Client: What chemical problem does this site on protein adenylyltransferase pose for an antibody?

Consultant: Its helices mix aromatic and aliphatic side chains with several acids and an arginine. A binder has to cover the greasy parts while leaving the charges either partnered or in water.

Client: Here is the target: MDALSLLREHEPELKKRFSVAKIGIFGSFSRREERLDSDVDILVTFQEGKKTFDNFMGTKFYLEDLFQRKVDLVTDAALKPLIREPILQEVVYA

And here is the starting Fv: VH: QVQLVQSGAEVKKPGASVKVSCKASGYTFTKHAINWVRQAPGQGLEWMGEIQPLDAHTNYDEKFQGRVTMTRDTSISTAYMELSRLRSDDTAVYYCARSTGHILGSLGYWGQGTTVTVSS VL: DIQMTQSPSFLSASVGDRVTITCRASQSIHSNLAWYQQKPEKAPKRLIYKASKLDSGVPSRFSGSGSGTEFTLTISSLQPEDFATYYCQQRYNSTATFGQGTKLEIK

A model of the two together, with the target as the first chain:
Amino acid sequence: MDALSLLREHEPELKKRFSVAKIGIFGSFSRREERLDSDVDILVTFQEGKKTFDNFMGTKFYLEDLFQRKVDLVTDAALKPLIREPILQEVVYA
Amino acid sequence: QVQLVQSGAEVKKPGASVKVSCKASGYTFTKHAINWVRQAPGQGLEWMGEIQPLDAHTNYDEKFQGRVTMTRDTSISTAYMELSRLRSDDTAVYYCARSTGHILGSLGYWGQGTTVTVSS
Amino acid sequence: DIQMTQSPSFLSASVGDRVTITCRASQSIHSNLAWYQQKPEKAPKRLIYKASKLDSGVPSRFSGSGSGTEFTLTISSLQPEDFATYYCQQRYNSTATFGQGTKLEIK
Repeated sequence: MDALSLLREHEPELKKRFSVAKIGIFGSFSRREERLDSDVDILVTFQEGKKTFDNFMGTKFYLEDLFQRKVDLVTDAALKPLIREPILQEVVYA
Repeated sequence: QVQLVQSGAEVKKPGASVKVSCKASGYTFTKHAINWVRQAPGQGLEWMGEIQPLDAHTNYDEKFQGRVTMTRDTSISTAYMELSRLRSDDTAVYYCARSTGHILGSLGYWGQGTTVTVSS
Repeated sequence: DIQMTQSPSFLSASVGDRVTITCRASQSIHSNLAWYQQKPEKAPKRLIYKASKLDSGVPSRFSGSGSGTEFTLTISSLQPEDFATYYCQQRYNSTATFGQGTKLEIK
């Protein structure tokens, strides 16, 4: 599975349907270290005033259907301080 | 066992509205989108749209924008499709069907269909 | 929007024949294609999902192949119960698009 290519192909719908502003992949899929059963780690930001439960869960569900595996969807604000900078350095945006 | 049971046949006049129900059982209702597909006599299948029951988020085909409203009641695991300003070419069998995924995926389970006849 | 074109629209065949129905997408949908069988006055029944995966309880004489823009449903030895209308459907994104259908009739 080429997760980044799929993410880029579907980014227009994610922006339109769920008000996504930026979205990127990090973790084992960005390092090409993923196992067959690895979760896909996704960093997302939403448009101003659009960070809602519905938009977050809709994005997560869409991506889980797209990747056919569990998606760990996180926002910038949800990143714990100790891991924030390493993740921001690693992330590859769509 | 997954089941989708639809409401009974309807006869309507042009300009009226129709609301078809689809009661789901045998799975967690909020985890899978309900799609609506219609079929005019002698014609092919036409996708109308879908609703995600968790948050009621909908996605409609352009052809039906402004005339269709899809809703659900999670307390009774039931989805609804309402089509307004009916005209004779809305005569069709209307199906509900469940996506295999939450939003995406093919339609593995179908209701029995609801015949809607629009005539003057 | 993704357009789905089936061919042929109508097919006449005999019991025991090998039958092939083709579906073409206007853009790559990878393997996000399903095949459905519909008999008169019945709801459609899914046969194949993800282009090639057989649904539960579907006889092994049915098979699906293809990826990208071209897909094929094959019935290896046609049985009397296989005379029906067949539809392909893409689910590459949240919009679902059906092909126009292929009516398979007894010769």

Consultant: All structures and binding changes here are predictions, not measurements. Numbering runs sequentially along each chain. HC and LC mark the antibody's heavy and light chains, and unprefixed residues are the target's. Each round builds on the reference, the best design so far.

Client: What does asparagine in place of HC Leu104 do?

Consultant: It is predicted to weaken binding greatly. The leucine lies against Tyr62, Asp65 and Leu66, and its backbone hydrogen-bonds to Asp65. The variant has no reliable placement, but a polar amide probably suits that largely greasy patch poorly.

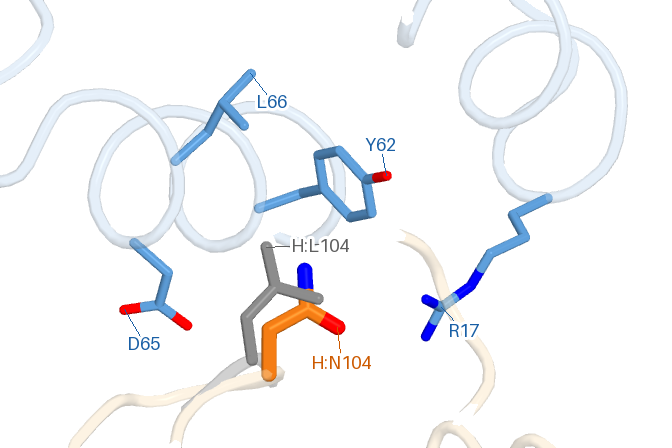
Asparagine (orange) in place of HC Leu104 (gray), near target Tyr62, Asp65 and Leu66 (blue). Each close-up shows one of several predicted models, with close polar atoms joined by dashes; the text follows the consensus of the predictions, so the two can differ.

Client: And leucine in place of HC Gly101, with proline in place of LC Lys50?

Consultant: Predicted binding weakens sharply. The glycine grazes Asp65 and the lysine rests on Gln68. Added bulk or a constrained backbone could disturb these loops, but the modelled complex is too uncertain to say.

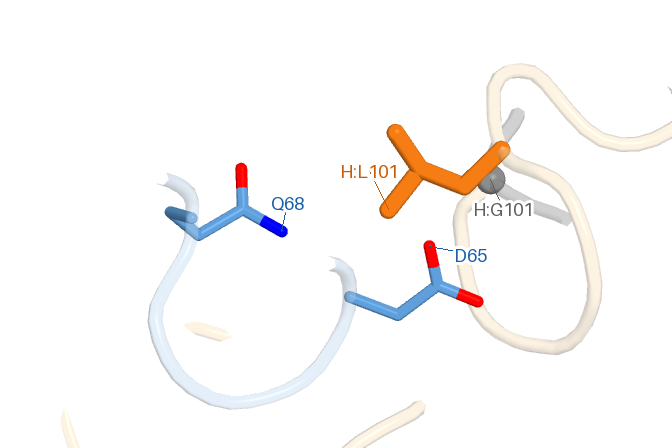
Leucine in place of HC Gly101, near target Asp65 and Gln68.

Client: What about leucine in place of HC His102, plus alanine in place of HC Ile103?

Consultant: The pair is predicted to weaken binding severely. The histidine meets Phe61, while the isoleucine covers Gly58, Phe61 and Tyr62. Alanine presumably gives up much of that coverage, though the variant cannot be placed with confidence.

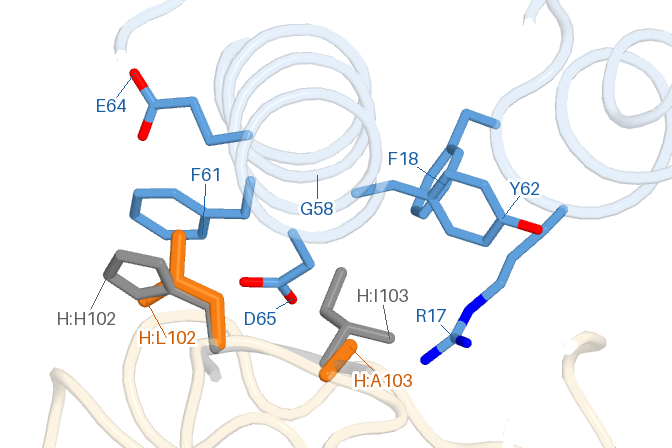
Leucine and alanine in place of HC His102 and HC Ile103, overlaid on the reference pose near target Phe61 and Tyr62.

Client: Glutamine in place of HC His102?

Consultant: Expected binding is again far weaker. No dependable arrangement emerges, so I can only infer that the flat ring suits Phe61 better than a flexible amide does.

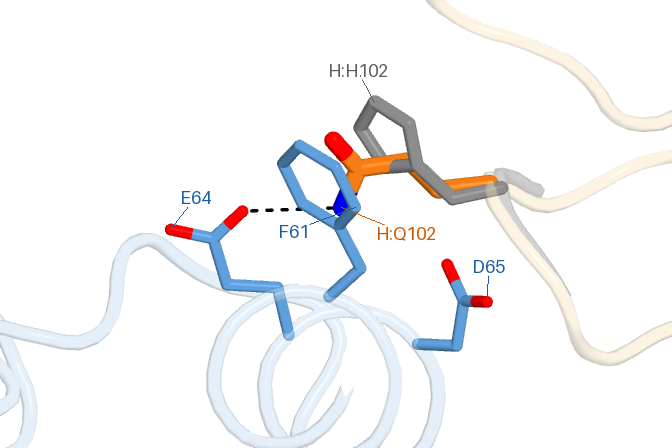
Glutamine in place of HC His102, near target Phe61, Glu64 and Asp65.

Client: How about tyrosines in place of HC Gln52 and HC His57?

Consultant: Together they are predicted to strengthen binding, and this becomes the reference. HC Tyr52 brushes Phe61, as the glutamine does, and also Arg17. HC Tyr57 stays against Arg17 without histidine's hydrogen bond to its backbone. Arg17 also gains contact with HC Ile103 and loses its salt bridge to HC Glu50. Better packing around the arginine may explain the gain, but neither swap is isolated.

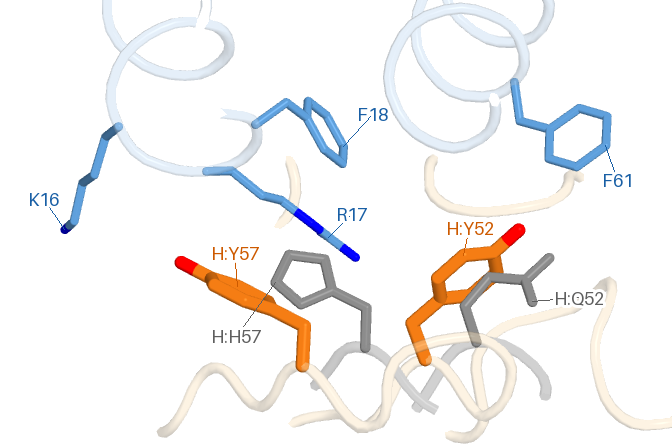
Tyrosines in place of HC Gln52 and HC His57, near target Arg17, Phe18 and Phe61.

Client: Aspartate in place of HC Leu104?

Consultant: That is predicted to weaken binding drastically. The variant's position is unresolved, but it would trade leucine's packing against Tyr62 and Leu66 for a negative charge beside Asp65.

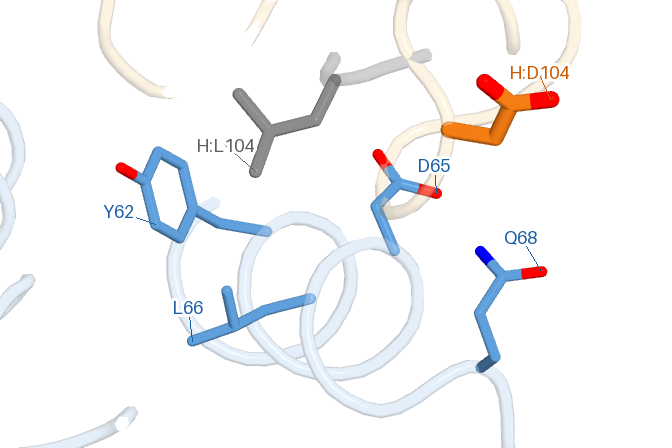
Aspartate in place of HC Leu104, overlaid on the reference pose near target Tyr62, Asp65 and Leu66.

Client: Tyrosine in place of HC Glu50?

Consultant: Predicted binding strengthens, so the swap joins the reference. Both side chains only skim Arg17, and the glutamate, already without its salt bridge, may be a costly charge to keep. Arg17 now pairs with HC Asp55 and leaves HC Ile103, while HC His102 settles against Asp65. HC Asp55 also comes close to the like-charged Asp54.

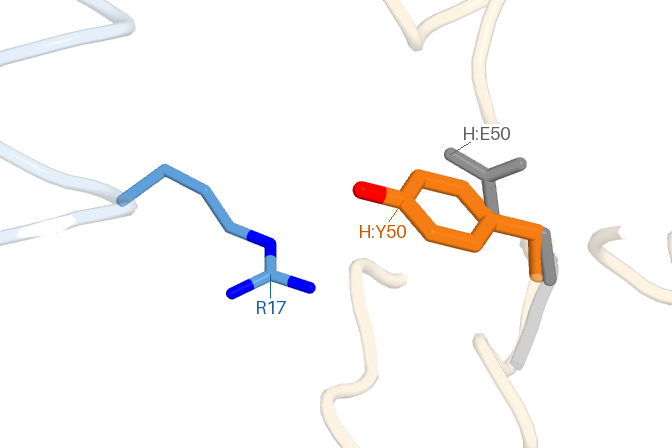
Tyrosine in place of HC Glu50, near target Arg17.

Client: What happens with valine in place of HC Asp55?

Consultant: It is predicted to weaken binding greatly. Valine avoids the repulsion from Asp54 and reaches Phe53 and Met57, but forfeits the Arg17 salt bridge. Although its neighbours gain contacts, HC Ile103 loses Phe18, HC Leu104 loses Leu66 and LC Lys50 loses Gln68. Those losses apparently dominate.

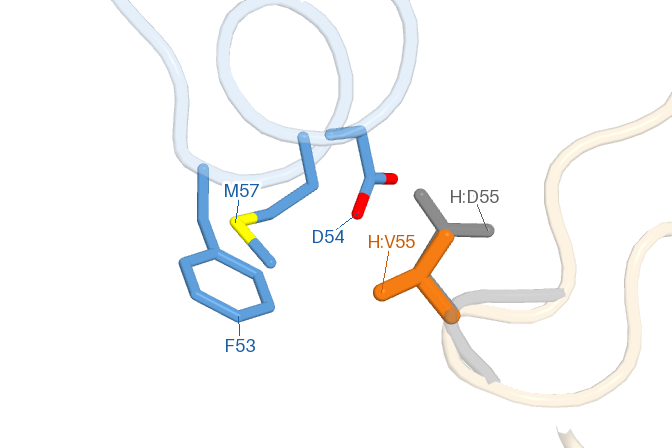
Valine in place of HC Asp55, near target Phe53, Asp54 and Met57, with the reference overlaid on the new pose.

Client: Suppose that valine comes with glutamine in place of HC Tyr52, glycine in place of HC Leu54 and histidine in place of HC Tyr57?

Consultant: This set is predicted to strengthen binding, and all four enter the reference. HC Val55 lies against Asp54 and Met57, HC Gln52 meets Phe61 more fully, and HC His57 touches Phe18 as well as Arg17. The salt bridge goes, but HC Asn59 now hydrogen-bonds to Arg17, and HC Ile103 gains Phe61.

HC Gly54 makes no lasting contact, whereas the leucine grazes Asp54. Its flexibility may help the loop seat valine, though no single swap can take the credit. The same side chain can fare very differently among different neighbours.

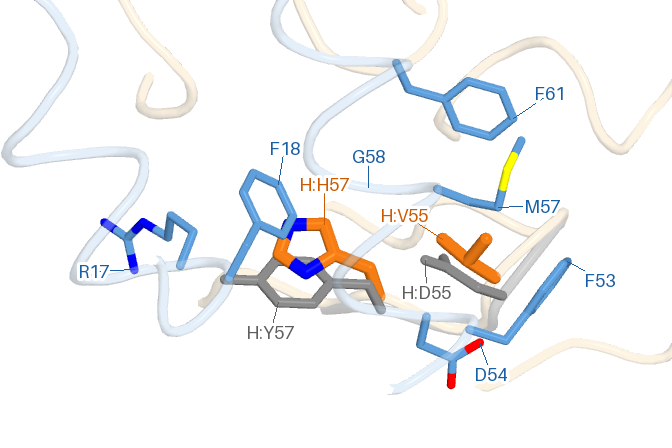
Valine and histidine in place of HC Asp55 and HC Tyr57, near target Arg17, Phe18, Asp54 and Met57, with the earlier binder overlaid.

Client: Aspartate in place of HC Asn59?

Consultant: Binding is predicted to weaken. The hydrogen bond to Arg17 becomes a salt bridge, but HC Val55 loses Asp54. Perhaps the ion pair does not repay the cost of stripping water from a carboxylate.

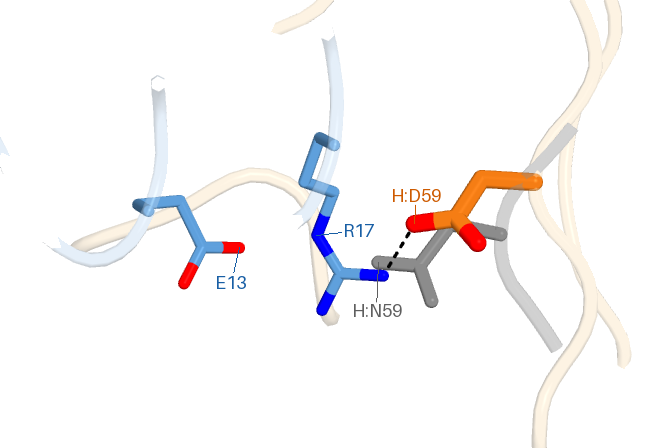
Aspartate in place of HC Asn59, near target Glu13 and Arg17.

Client: And tyrosines in place of HC Val55 and HC Gly101?

Consultant: They are predicted to weaken binding. HC Tyr55 adds Gly58 and Phe61 to valine's contacts, and HC Tyr101 lies against Asp65 and Gln68. However, HC Gln52 and HC Ile103 both lose Phe61, suggesting that the new bulk displaces useful packing.

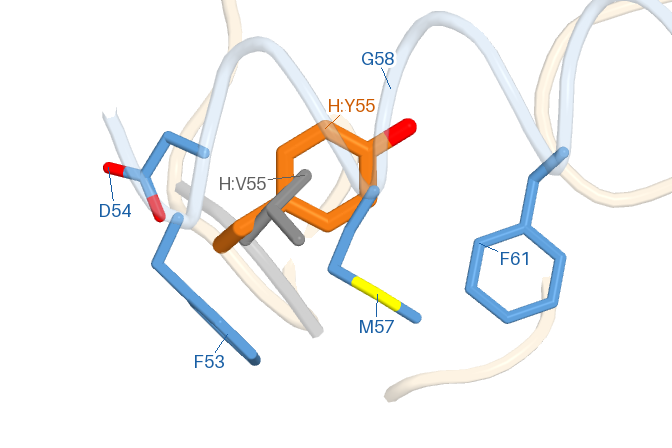
Tyrosine in place of HC Val55, near target Asp54, Met57, Gly58 and Phe61.

Client: Isoleucine in place of LC Thr95?

Consultant: Predicted binding is essentially unchanged, and the reference stands. Threonine only brushes Glu13 and Arg17, and isoleucine just Arg17, so little seems at stake.

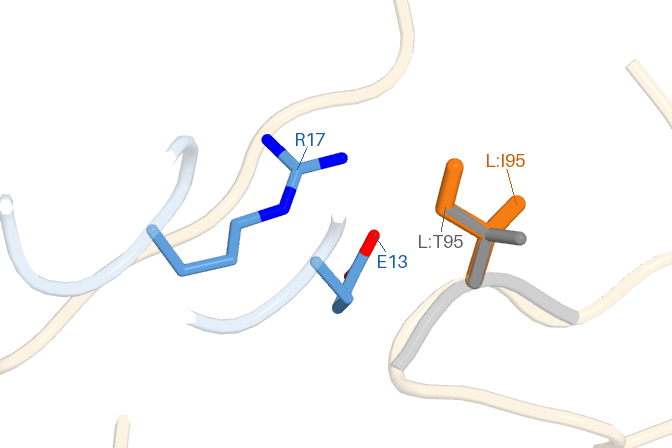
Isoleucine in place of LC Thr95, near target Glu13 and Arg17.

Client: What of tryptophans in place of HC Gln52 and HC His57, arginine in place of HC Val55 and valine in place of HC His102?

Consultant: A large weakening is predicted. HC Trp52 and HC Val102 keep Phe61, and HC Arg55 forms a salt bridge with Asp54. But HC Trp57 abandons Arg17 and Phe18 for the helix carrying Asp54 and Phe61, and the valine lacks histidine's packing against Asp65. Either loss could matter, but this round cannot separate them.

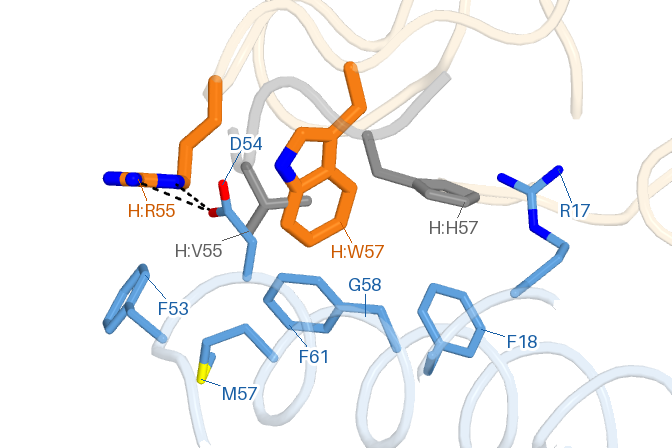
Tryptophan and arginine in place of HC His57 and HC Val55, near target Arg17, Phe53, Asp54 and Phe61.

Client: Histidine in place of HC Ile103, with threonine in place of LC Ser94?

Consultant: Modelled binding weakens steeply. The antibody shifts, and histidine holds none of isoleucine's contacts with Phe18, Phe61, Tyr62 or Asp65. Threonine ends up against Asp65, without serine's hydrogen bonds to Glu13 and Arg17, and LC Tyr92 loses its bond to Glu9. Either swap might drive the shift.

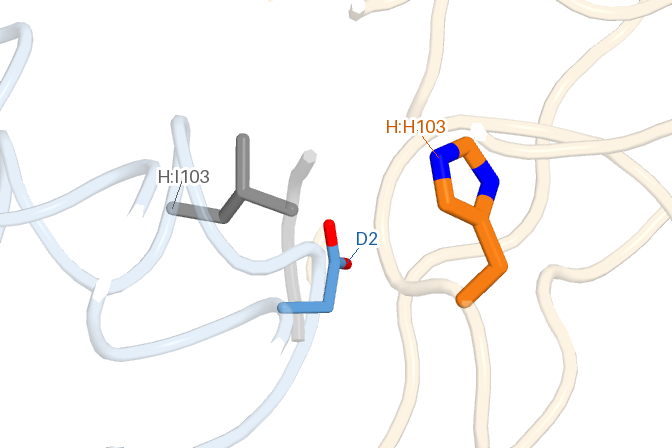
Histidine in place of HC Ile103, with target Asp2 and the reference overlaid on the new pose.

Client: Leucines in place of HC His102 and LC Asn93?

Consultant: These are predicted to weaken binding. HC Leu102 retains Phe61 and the backbone bond to Asp65, but no longer packs against that acid. LC Leu93 only grazes Glu13, where asparagine sits closely, and LC Ser94 loses its bond to Arg17 while gaining a backbone bond to Glu13.

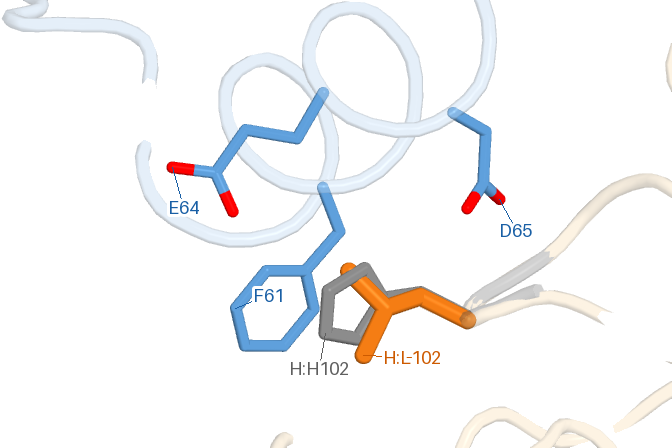
Leucine in place of HC His102, near target Phe61, Glu64 and Asp65.

Client: And leucine in place of HC His102 alone?

Consultant: It too is predicted to weaken binding. The Asp65 packing and the bond from LC Ser94 to Arg17 vanish again, so neither loss requires the LC swap. Histidine's polar ring plausibly serves an aromatic and an acidic neighbour at once.

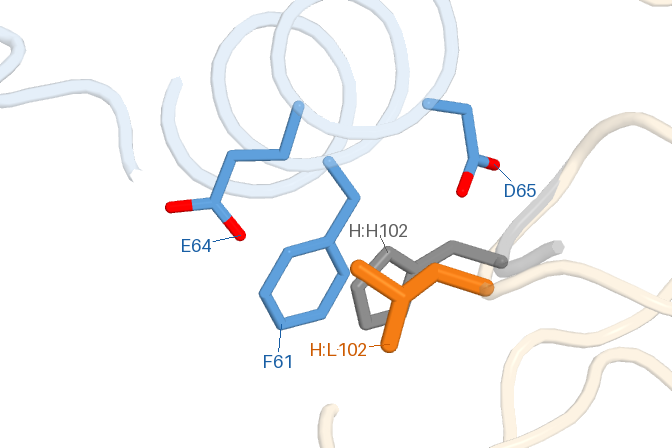
Leucine alone in place of HC His102, near target Phe61, Glu64 and Asp65.

Client: Arginine in place of HC His57?

Consultant: Weaker binding is predicted. Arginine touches Asp54 and hydrogen-bonds to target Asn55 and the Arg17 backbone. That seemingly fails to replace the ring's packing against Arg17 and Phe18.

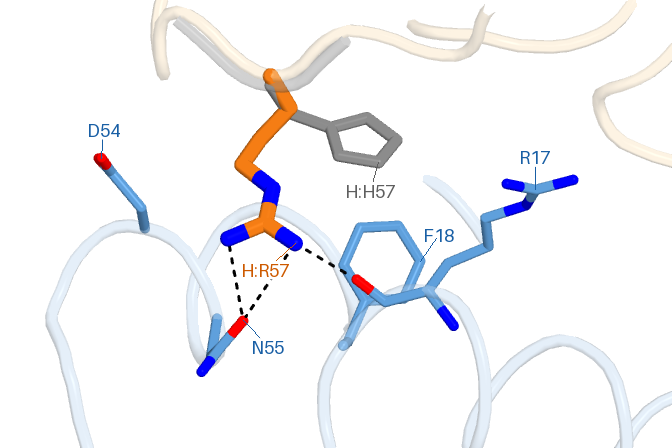
Arginine in place of HC His57, near target Arg17, Phe18, Asp54 and Asn55.

Client: Which design comes out best overall?

Consultant: The reference from round nine: VH: QVQLVQSGAEVKKPGASVKVSCKASGYTFTKHAINWVRQAPGQGLEWMGYIQPGVAHTNYDEKFQGRVTMTRDTSISTAYMELSRLRSDDTAVYYCARSTGHILGSLGYWGQGTTVTVSS VL: DIQMTQSPSFLSASVGDRVTITCRASQSIHSNLAWYQQKPEKAPKRLIYKASKLDSGVPSRFSGSGSGTEFTLTISSLQPEDFATYYCQQRYNSTATFGQGTKLEIK

It carries tyrosine in place of HC Glu50, glycine in place of HC Leu54 and valine in place of HC Asp55. It is predicted to bind far more strongly than the start, with a confidently modelled interface.

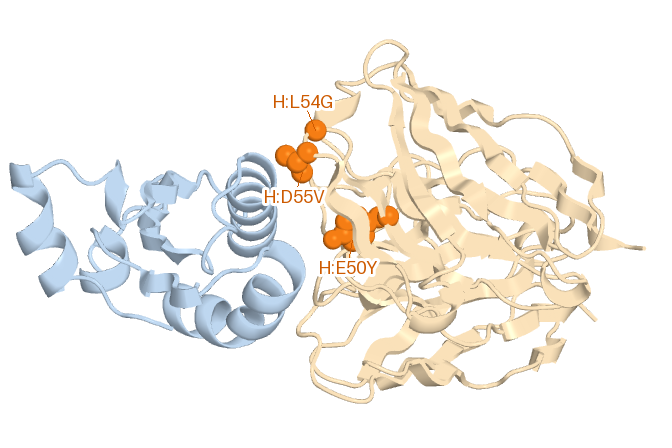
The final complex, target pale blue and antibody pale orange, with side chains that differ from the start as orange spheres.

Client: So what does this target want from a binder?

Consultant: The predictions favor a central loop with histidine at HC 102 and branched hydrophobic side chains at HC 103 and HC 104. These cover Phe18, Phe61, Tyr62 and Leu66 while their backbones hydrogen-bond to Asp65. Around Arg17 they favor neutral polar partners, namely HC His57, HC Asn59 and LC Ser94. LC His30 and LC Tyr92 hold Glu9, and LC Asn93 and LC Ser94 meet Glu13.

They also favor tyrosine over an acid at HC 50, and compact valine at HC 55, though only alongside the accompanying loop swaps. They disfavor polar side chains at HC 104, replacing HC His102, and charge or bulk that gains contacts at the expense of existing packing.